The starting design is a 121-residue nanobody (VHH) against a restriction endonuclease from Burkholderiales, or possibly one domain of it. The structures and binding effects described here all come from prediction, and none has been measured.

Target sequence: MRRIPREWLQYQYLDPEKILLGLREIARTFPLHELHYHSRTLRTRNLRKYGEGRQAALFCFGMSQALGTKVSFAQVERQDYDLVATYELDGDVNFVPVQLKEWAPDFLPSPEPLQVALDKLAKYADSNDLVVAFHLNRETKVTLSELSLPRSIGGLWFYGCTEPSQNHWTLIGDLLKEAVAYEFVHPEV

Starting nanobody: QVQLQESGGGLVQAGGSLRLSCAASGRTDSIKKMGWFRQAPGKEREFVAAILFVFGIINYADSVKGRFTISRDNAKNTVYLQMNSLKPEDTAVYYCAANLGPGRLTEFDYWGQGTQVTVSS

The predicted pose of the binder on its target:
């Protein structure tokens, strides 16, 4: 039986729905030219933190639909995972470390093949509790049965949205088991 | 409603090839995935292949991997099943299927009427 690290019990866990609503309101309120100015000057770190927080909330909100219960999260500053997700199911409180990954972000003209990105997950050796969540920004045209998947992690999920409104999302997983596709809609006020 | 029409079935010799087509009509802009199933006489309907539209992710049954290829033509709301290296065991009625929601990759709500594929020795 693996014990839950004490630090995980001390984190502030956030509601992904509230985070998504808040981030969308912030994006509507601030002028686009101000965001472009900050990205040109070394404020790329701020855009990265915005993006990471959004990705964490999108994944956890999507997982709440797949699990049928609220999934809350805490972002962490660690090399081996980006967040800890928590949820209650059947009377048990669960804690799951999650590593966020992104494939083919819009600014890349020629993304690496998805299999190459998956192969890099081999660095997470002996990580049977780790869930890796890959944000897919483009069509893969990949055959699931032809993917070489890591066996050193506890779960693998794909999620993404290809429409410009960024409202309709798909979540697919667990790819290490029989994958199921779930659909979720970005929350609105 | 979605309507599905298969075509391309027929008689072919073992080792041969055949291409099935499935044209979708109706509310085709809501289709999230399409796939192919088959049913031989006296057997349960079995999954063959599926494509999930949002990412272009494909799944095949083990019995057809490497021999069959599913593909999609978005402009015509059509999916294809290219069947190569056909065996007598592939003889079945082949059904096109579609779903408006993603769900399990093998779960479908809309079905075509089927097209017969017969592979002779």
């Amino acid at each position: 039986m693996r014990r839950i690290p004490r630090e995980w019990l001390q984190y502030q866990y956030l509601d992904p729905e509230k985070i998504l609503l808040g981030l969308r309101e912030i994006a509507r309120t601030f002028p686009l030219h101000e965001l472009h100015y900050h990205s040109r000057t070394l404020r790329t770190r701020n855009l990265r933190k915005y993006g990471e927080g959004r990705q964490a909330a999108l994944f956890c909100f999507g997982m709440s639909q797949a699990l049928g219960t609220k999934v809350s999260f805490a972002q962490v500053e660690r090399q081996d995972y980006d967040l800890v997700a928590t949820y209650e199911l059947d009377g048990d409180v669960n804690f799951v470390p999650v590593q966020l990954k992104e494939w083919a972000p819009d600014f890349l003209p020629s993304p690496e093949p998805l299999q190459v990105a998956l192969d890099k997950l081999a660095k997470y050796a002996d990580s049977n509790d780790l869930v890796v969540a890959f944000h897919l920004n483009r069509e893969t045209k990949v055959t699931l049965s032809e993917l070489s998947l890591p066996r050193s992690i506890g779960g693998l999920w794909f999620y993404g949205c290809t429409e410009p409104s960024q409202n309709h999302w798909t979540l697919i997983g667990d790819l290490l088991k029989e994958a199921v596709a779930y659909e979720f809609v970005h929350p609105e006020v | 409603q979605v309507q599905l029409q298969e075509s391309g079935g027929g008689l072919v010799q073992a080792g041969g090839s055949l291409r099935l087509s499935c044209a979708a009509s109706g509310r085709t802009d809501s289709i999230k995935k399409m796939g192919w199933f088959r049913q031989a006489p006296g057997k349960e309907r079995e999954f063959v292949a599926a494509i999930l539209f949002v990412f272009g992710i494909i799944n095949y049954a083990d019995s057809v991997k490497g021999r069959f290829t599913i593909s999609r033509d978005n402009a015509k709301n059509t999916v294809y099943l290219q069947m190569n290296s056909l065996k007598p065991e592939d003889t079945a009625v082949y059904y096109c299927a579609a779903n408006l929601g993603p769900g399990r990759l093998t779960e479908f709500d809309y079905w075509g009427q089927g097209t017969q594929v017969t592979v002779s020795s």

Residues are numbered sequentially along each chain, without an antibody numbering scheme. The nanobody's CDR2 runs alongside target residues 140 to 144, pairing backbone to backbone, while its side chains lie against a largely hydrophobic patch that includes target Leu136, Leu144, Thr170 and Ile172. CDR3 meets the target strand around Ala181. Two salt bridges join binder Lys32 to target Glu183 and binder Arg104 to target Glu178. Each candidate mutates the best nanobody so far, called the parent sequence.

The first candidate is Phe55Tyr in CDR2. The phenylalanine touches target Leu136, Tyr159, Gly160, Thr170 and Ile172, and its backbone hydrogen-bonds to Thr140. The mutation is predicted to strengthen binding and is kept. Tyrosine shifts toward target Arg138, Glu139 and Thr162, giving up the Thr140 bonds but hydrogen-bonding to the backbone of Leu136 and Cys161. Its hydroxyl probably satisfies polar groups that a bare ring cannot.

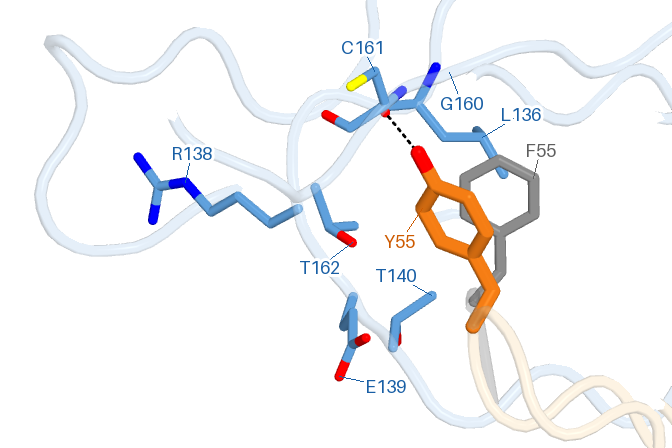
Phe55Tyr near target Leu136, Arg138 and Cys161, with the old side chain gray, the new one orange and target residues blue. Only one of the repeated predictions is pictured each time, with dashes for its possible hydrogen bonds; some don't hold up in repeat predictions, and the text doesn't count them.

Next comes Pro102Leu in CDR3, where proline rests against target Ala181, Tyr182 and Glu183. This is predicted to strengthen binding, so it joins the parent sequence. Leucine touches the same residues, leaving no obvious explanation in its contacts. It may cover the strand more closely, or let the loop relax once the proline ring is gone.

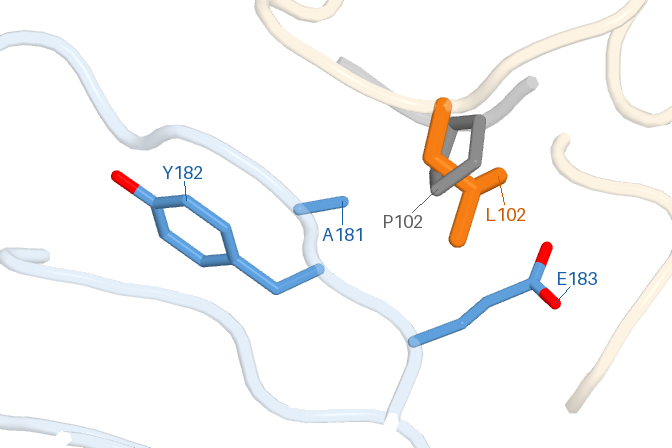
Pro102Leu beside target Ala181, Tyr182 and Glu183.

Lys32Tyr replaces the CDR1 lysine that lies against target Glu183 and forms a salt bridge with it. The change is predicted to weaken binding greatly, and lysine stays. The tyrosine cannot be placed reliably, so its contacts are unknown. Losing the charge pair is a plausible cause.

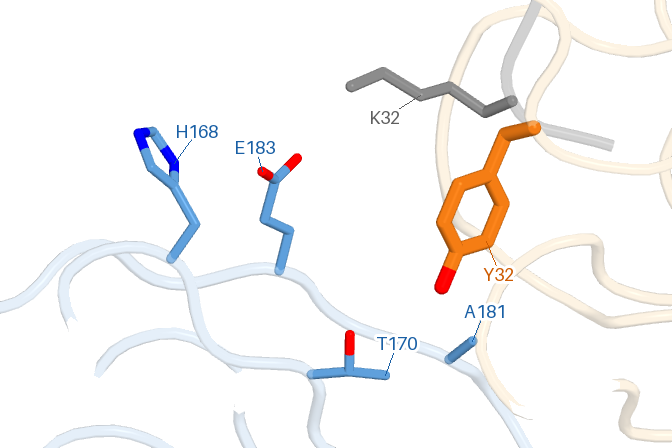
Lys32Tyr with target His168, Thr170, Ala181 and Glu183.

Gly56Leu adds a side chain where CDR2 only grazes target Lys141 and Val142. It is predicted to strengthen binding and is carried forward. Leucine leans on target Lys141 and makes a backbone hydrogen bond with Val142. Lysine has a long hydrocarbon stem, and covering it may help steady the neighboring backbone pairing.

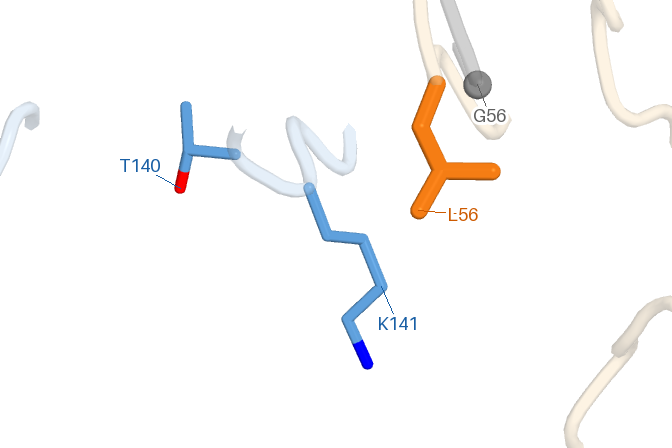
Gly56Leu next to target Thr140 and Lys141.

Arg104Asp changes the CDR3 residue that forms the salt bridge with target Glu178. Binding is predicted to weaken sharply, and the parent sequence keeps arginine. Aspartate puts a negative charge near the glutamate, probably turning attraction into repulsion. Binder Asn59 and Tyr60 also lose their hydrogen bonds to target Ser145.

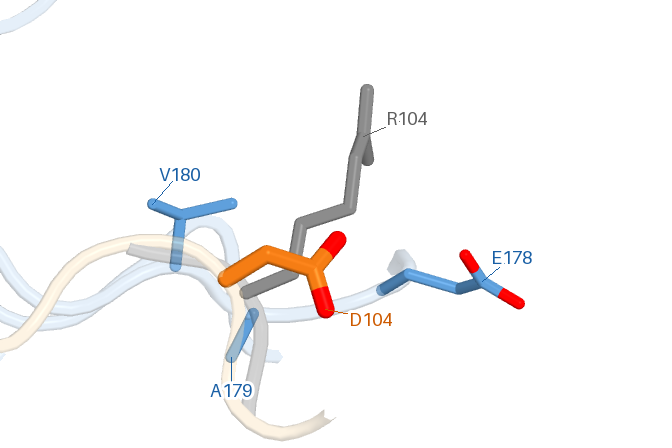
Arg104Asp with target Glu178, Ala179 and Val180.

One position along, Leu105Val alters a side chain in light contact with target Leu144, Ile172 and Ala179. This candidate is predicted to weaken binding and is dropped. Valine brushes the same residues, so the contacts say little about why. The shorter side chain may fill this hydrophobic space less well.

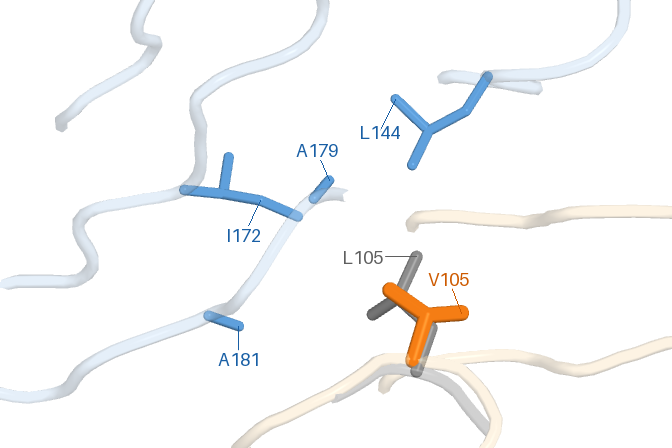
Leu105Val among target Leu144, Ile172 and Ala179.

The next candidate combines Val54Ala and Tyr55Arg. In the parent sequence, valine only skims target Thr162, Thr170 and Glu183. Tyrosine hydrogen-bonds to the backbone of target Leu136 and Arg138 and lies against residues 160 to 162 and Thr170. Together the mutations are predicted to strengthen binding, and both are kept.

Alanine settles against target Thr162. Arginine extends along target Leu136, Glu139 and Thr170 and hydrogen-bonds to the backbone of Arg138 and Thr140. Its long reach and multiple hydrogen-bond donors may suit this loop, and a smaller neighbor may give it room, but neither mutation can be credited alone.

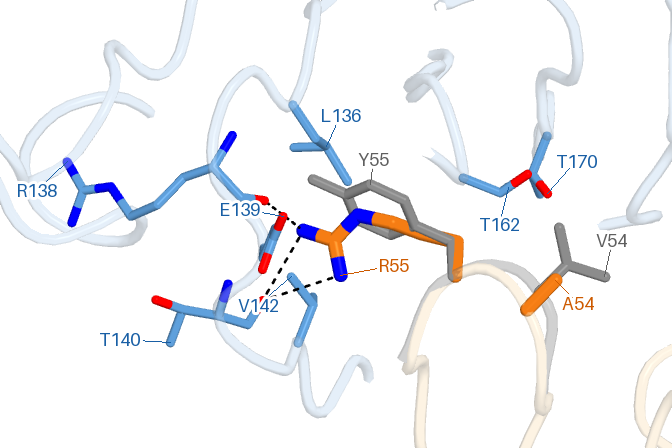
Val54Ala and Tyr55Arg with target Leu136, Arg138, Glu139, Thr140, Thr162 and Thr170.

Ala54Ile then enlarges the residue resting on target Thr162. It is predicted to weaken binding, so alanine remains. Isoleucine contacts target Glu183 instead, and binder Arg55 trades its hydrogen bond to target Thr140 for one to Leu136. A bulky, branched residue here may disturb how the loop seats.

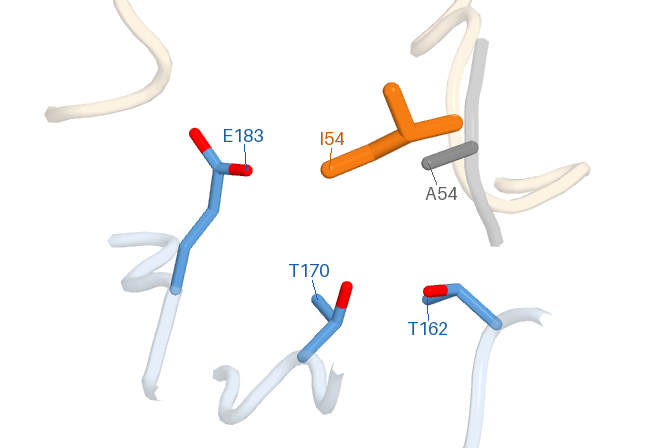
Ala54Ile near target Thr162, Thr170 and Glu183.

Ile58Val shortens a CDR2 residue that touches target Thr143 and pairs with the backbone of Val142 and Leu144. Predicted binding is essentially unchanged, and the parent sequence retains isoleucine. Valine preserves those interactions and also touches target Lys141. This position probably contributes mainly through its backbone, which either β-branched residue can hold extended.

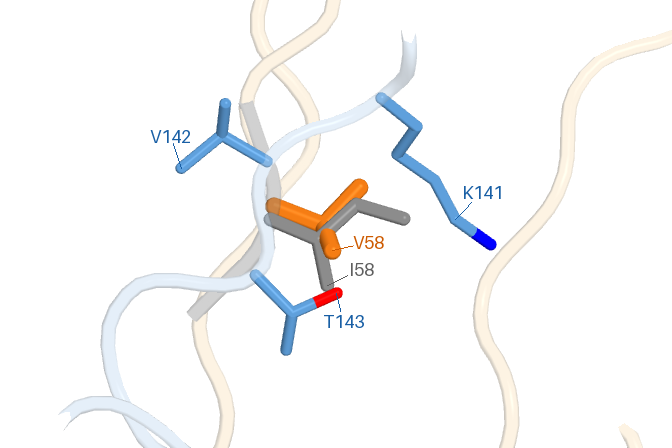
Ile58Val alongside target Lys141, Val142 and Thr143.

Arg55Trp and Gly103Arg are made together. Binder Arg55 hydrogen-bonds to the target loop at Arg138 and Thr140, while binder Gly103 pairs with the backbone of target Ala181. The pair is predicted to weaken binding substantially and is discarded. Tryptophan lies against target Leu136, Phe158, Tyr159 and nearby residues without the loop hydrogen bonds, and binder Ala54 loses contact with target Thr162. The new Arg103 keeps its backbone bond. The lost polar contacts could be responsible, but so could replacing a flexible glycine.

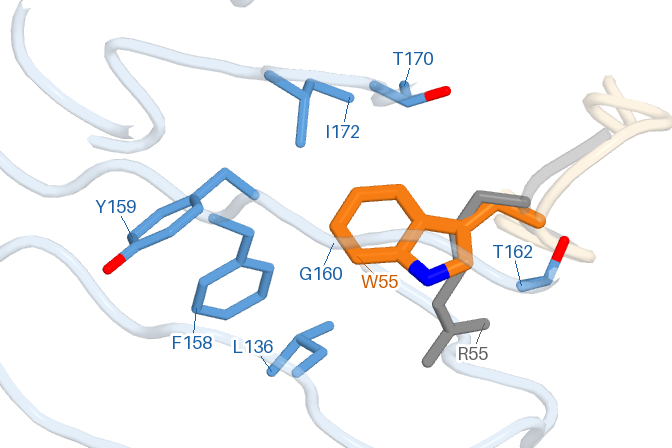
Arg55Trp with target Leu136, Phe158, Tyr159, Thr162 and Thr170.

Arg104Asp returns on the updated parent sequence, where the arginine both lies against target Glu178 and pairs with its charge. Again it is predicted to weaken binding greatly and is not kept. Aspartate sits near the glutamate as before. The same result in two backgrounds supports the idea that charge matters here.

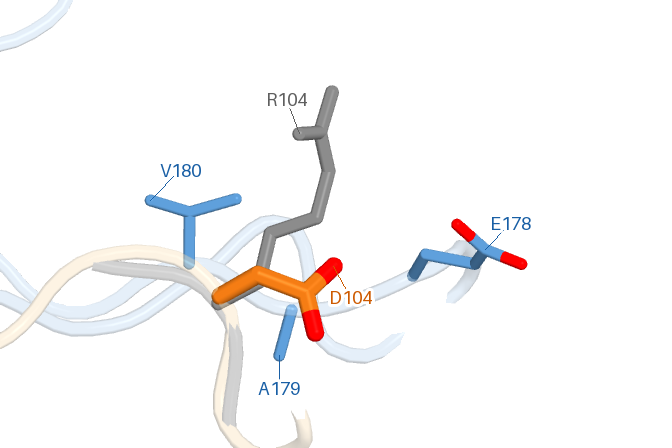
Arg104Asp beside target Glu178, Ala179 and Val180.

Leu105Ala trims a leucine that now rests against target Ile172. Binding is predicted to weaken markedly, so leucine stays. Alanine loses that contact and only just reaches target Ala179, while several CDR2 hydrogen bonds rearrange or disappear. Taken with the valine result, this suggests that the position needs enough hydrophobic length to reach the target.

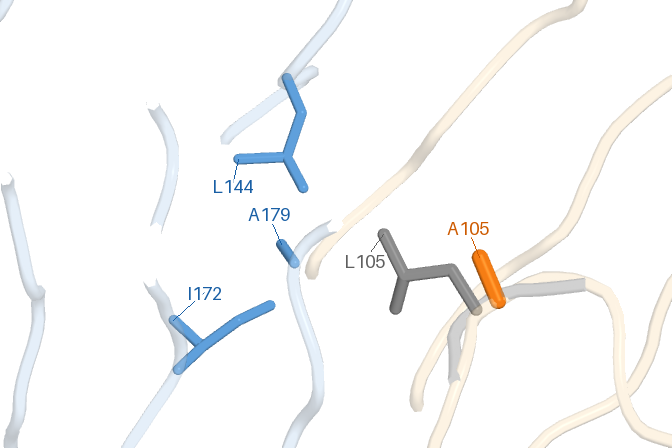
Leu105Ala with target Leu144, Ile172 and Ala179.

Arg55Asn replaces the side chain that spans target Leu136, Glu139 and Thr170 and bonds to the loop backbone. The mutation is predicted to weaken binding and is set aside. Asparagine touches and hydrogen-bonds to target Thr170 but loses the other contacts. Polarity alone seems insufficient without the length to reach the loop.

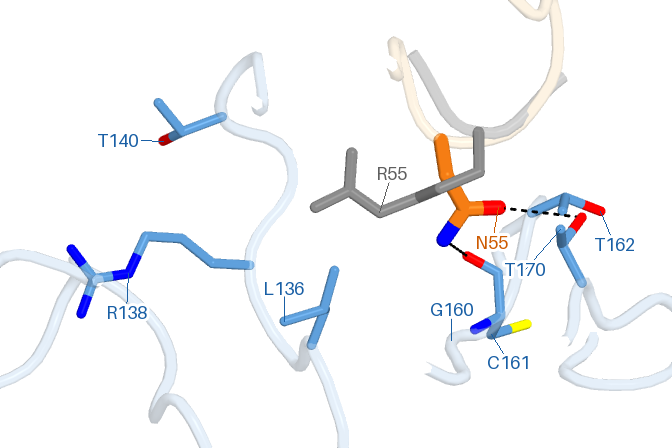
Arg55Asn near target Leu136, Arg138, Thr140 and Thr170.

Leu102Ile moves the branch point of the side chain covering target Ala181, Tyr182 and Glu183. This is predicted to weaken binding, leaving the parent sequence as it is. Isoleucine has the same partners, so the contacts do not account for the difference. Branching next to the backbone may fit this part of CDR3 less comfortably.

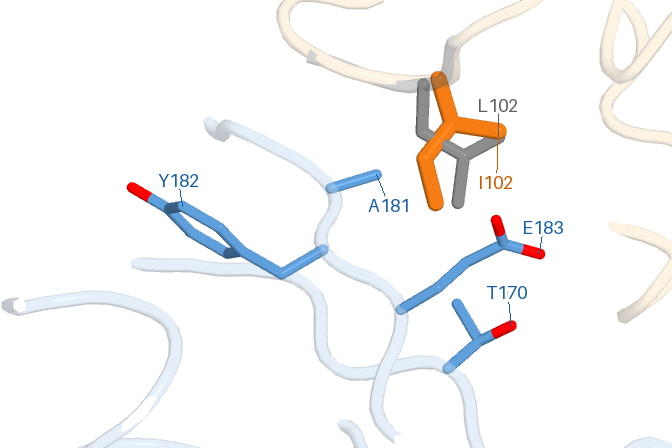
Leu102Ile against target Ala181, Tyr182 and Glu183.

Arg55Tyr and Leu56Ser change adjacent CDR2 residues: the arginine bonded to target Arg138 and Thr140, and the leucine lying on target Lys141. The combination is predicted to weaken binding and is not adopted. Tyrosine hydrogen-bonds to the backbone of target Leu136 and Arg138. Serine keeps the backbone bond to target Val142 but no longer covers Lys141, and binder Ala54 loses its contact with target Thr162. Reduced packing is a reasonable explanation, though the two mutations' effects cannot be separated.

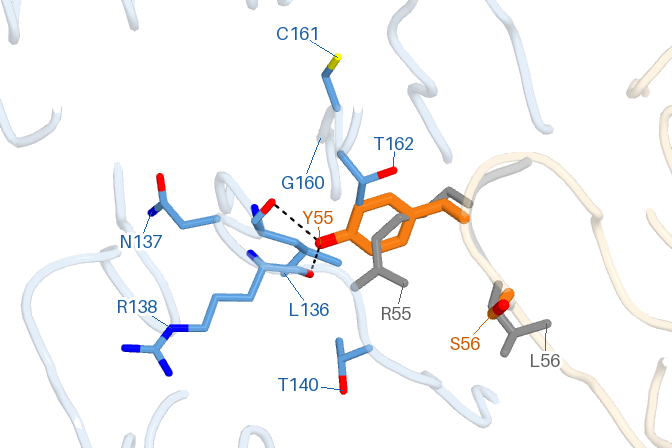
Arg55Tyr and Leu56Ser with target Leu136, Arg138, Gly160 and Thr162.

The best design overall carries Val54Ala, Phe55Arg, Gly56Leu and Pro102Leu. It is predicted to bind far more strongly than the starting nanobody, and its interface is modelled with confidence.

Its sequence is: QVQLQESGGGLVQAGGSLRLSCAASGRTDSIKKMGWFRQAPGKEREFVAAILFARLIINYADSVKGRFTISRDNAKNTVYLQMNSLKPEDTAVYYCAANLGLGRLTEFDYWGQGTQVTVSS

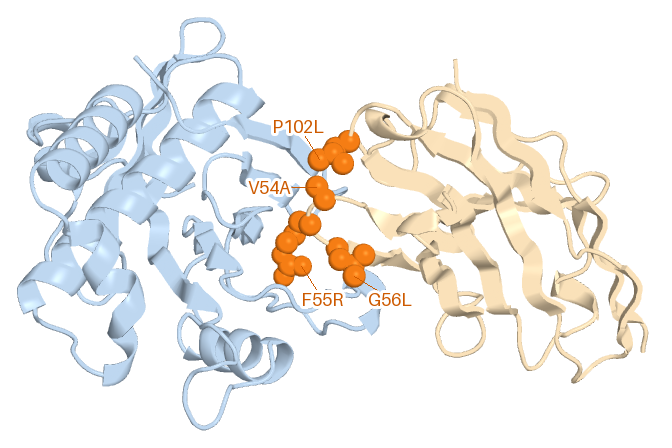
The final complex, with the target pale blue, the binder pale orange and the side chains that differ from the start as orange spheres.

For this target, the predictions favor a binder that pairs with exposed backbone in two places: binder positions 56 and 58 with target Val142 and Leu144, and binder Gly103 with target Ala181. Position 55 does best with a long side chain whose polar tip reaches the target backbone around residues 136 to 140, and arginine beside a small Ala54 is the best combination tried. Leucine is favored at 56 over target Lys141, at 102 along target residues 181 to 183, and at 105 against target Ile172. Position 58 accepts isoleucine or valine.

The predictions also favor keeping binder Lys32 and Arg104 as positive partners for target Glu183 and Glu178. They argue against removing or reversing those charges, shortening the side chain at 105, placing a short polar residue at 55, or using isoleucine at 54 or 102.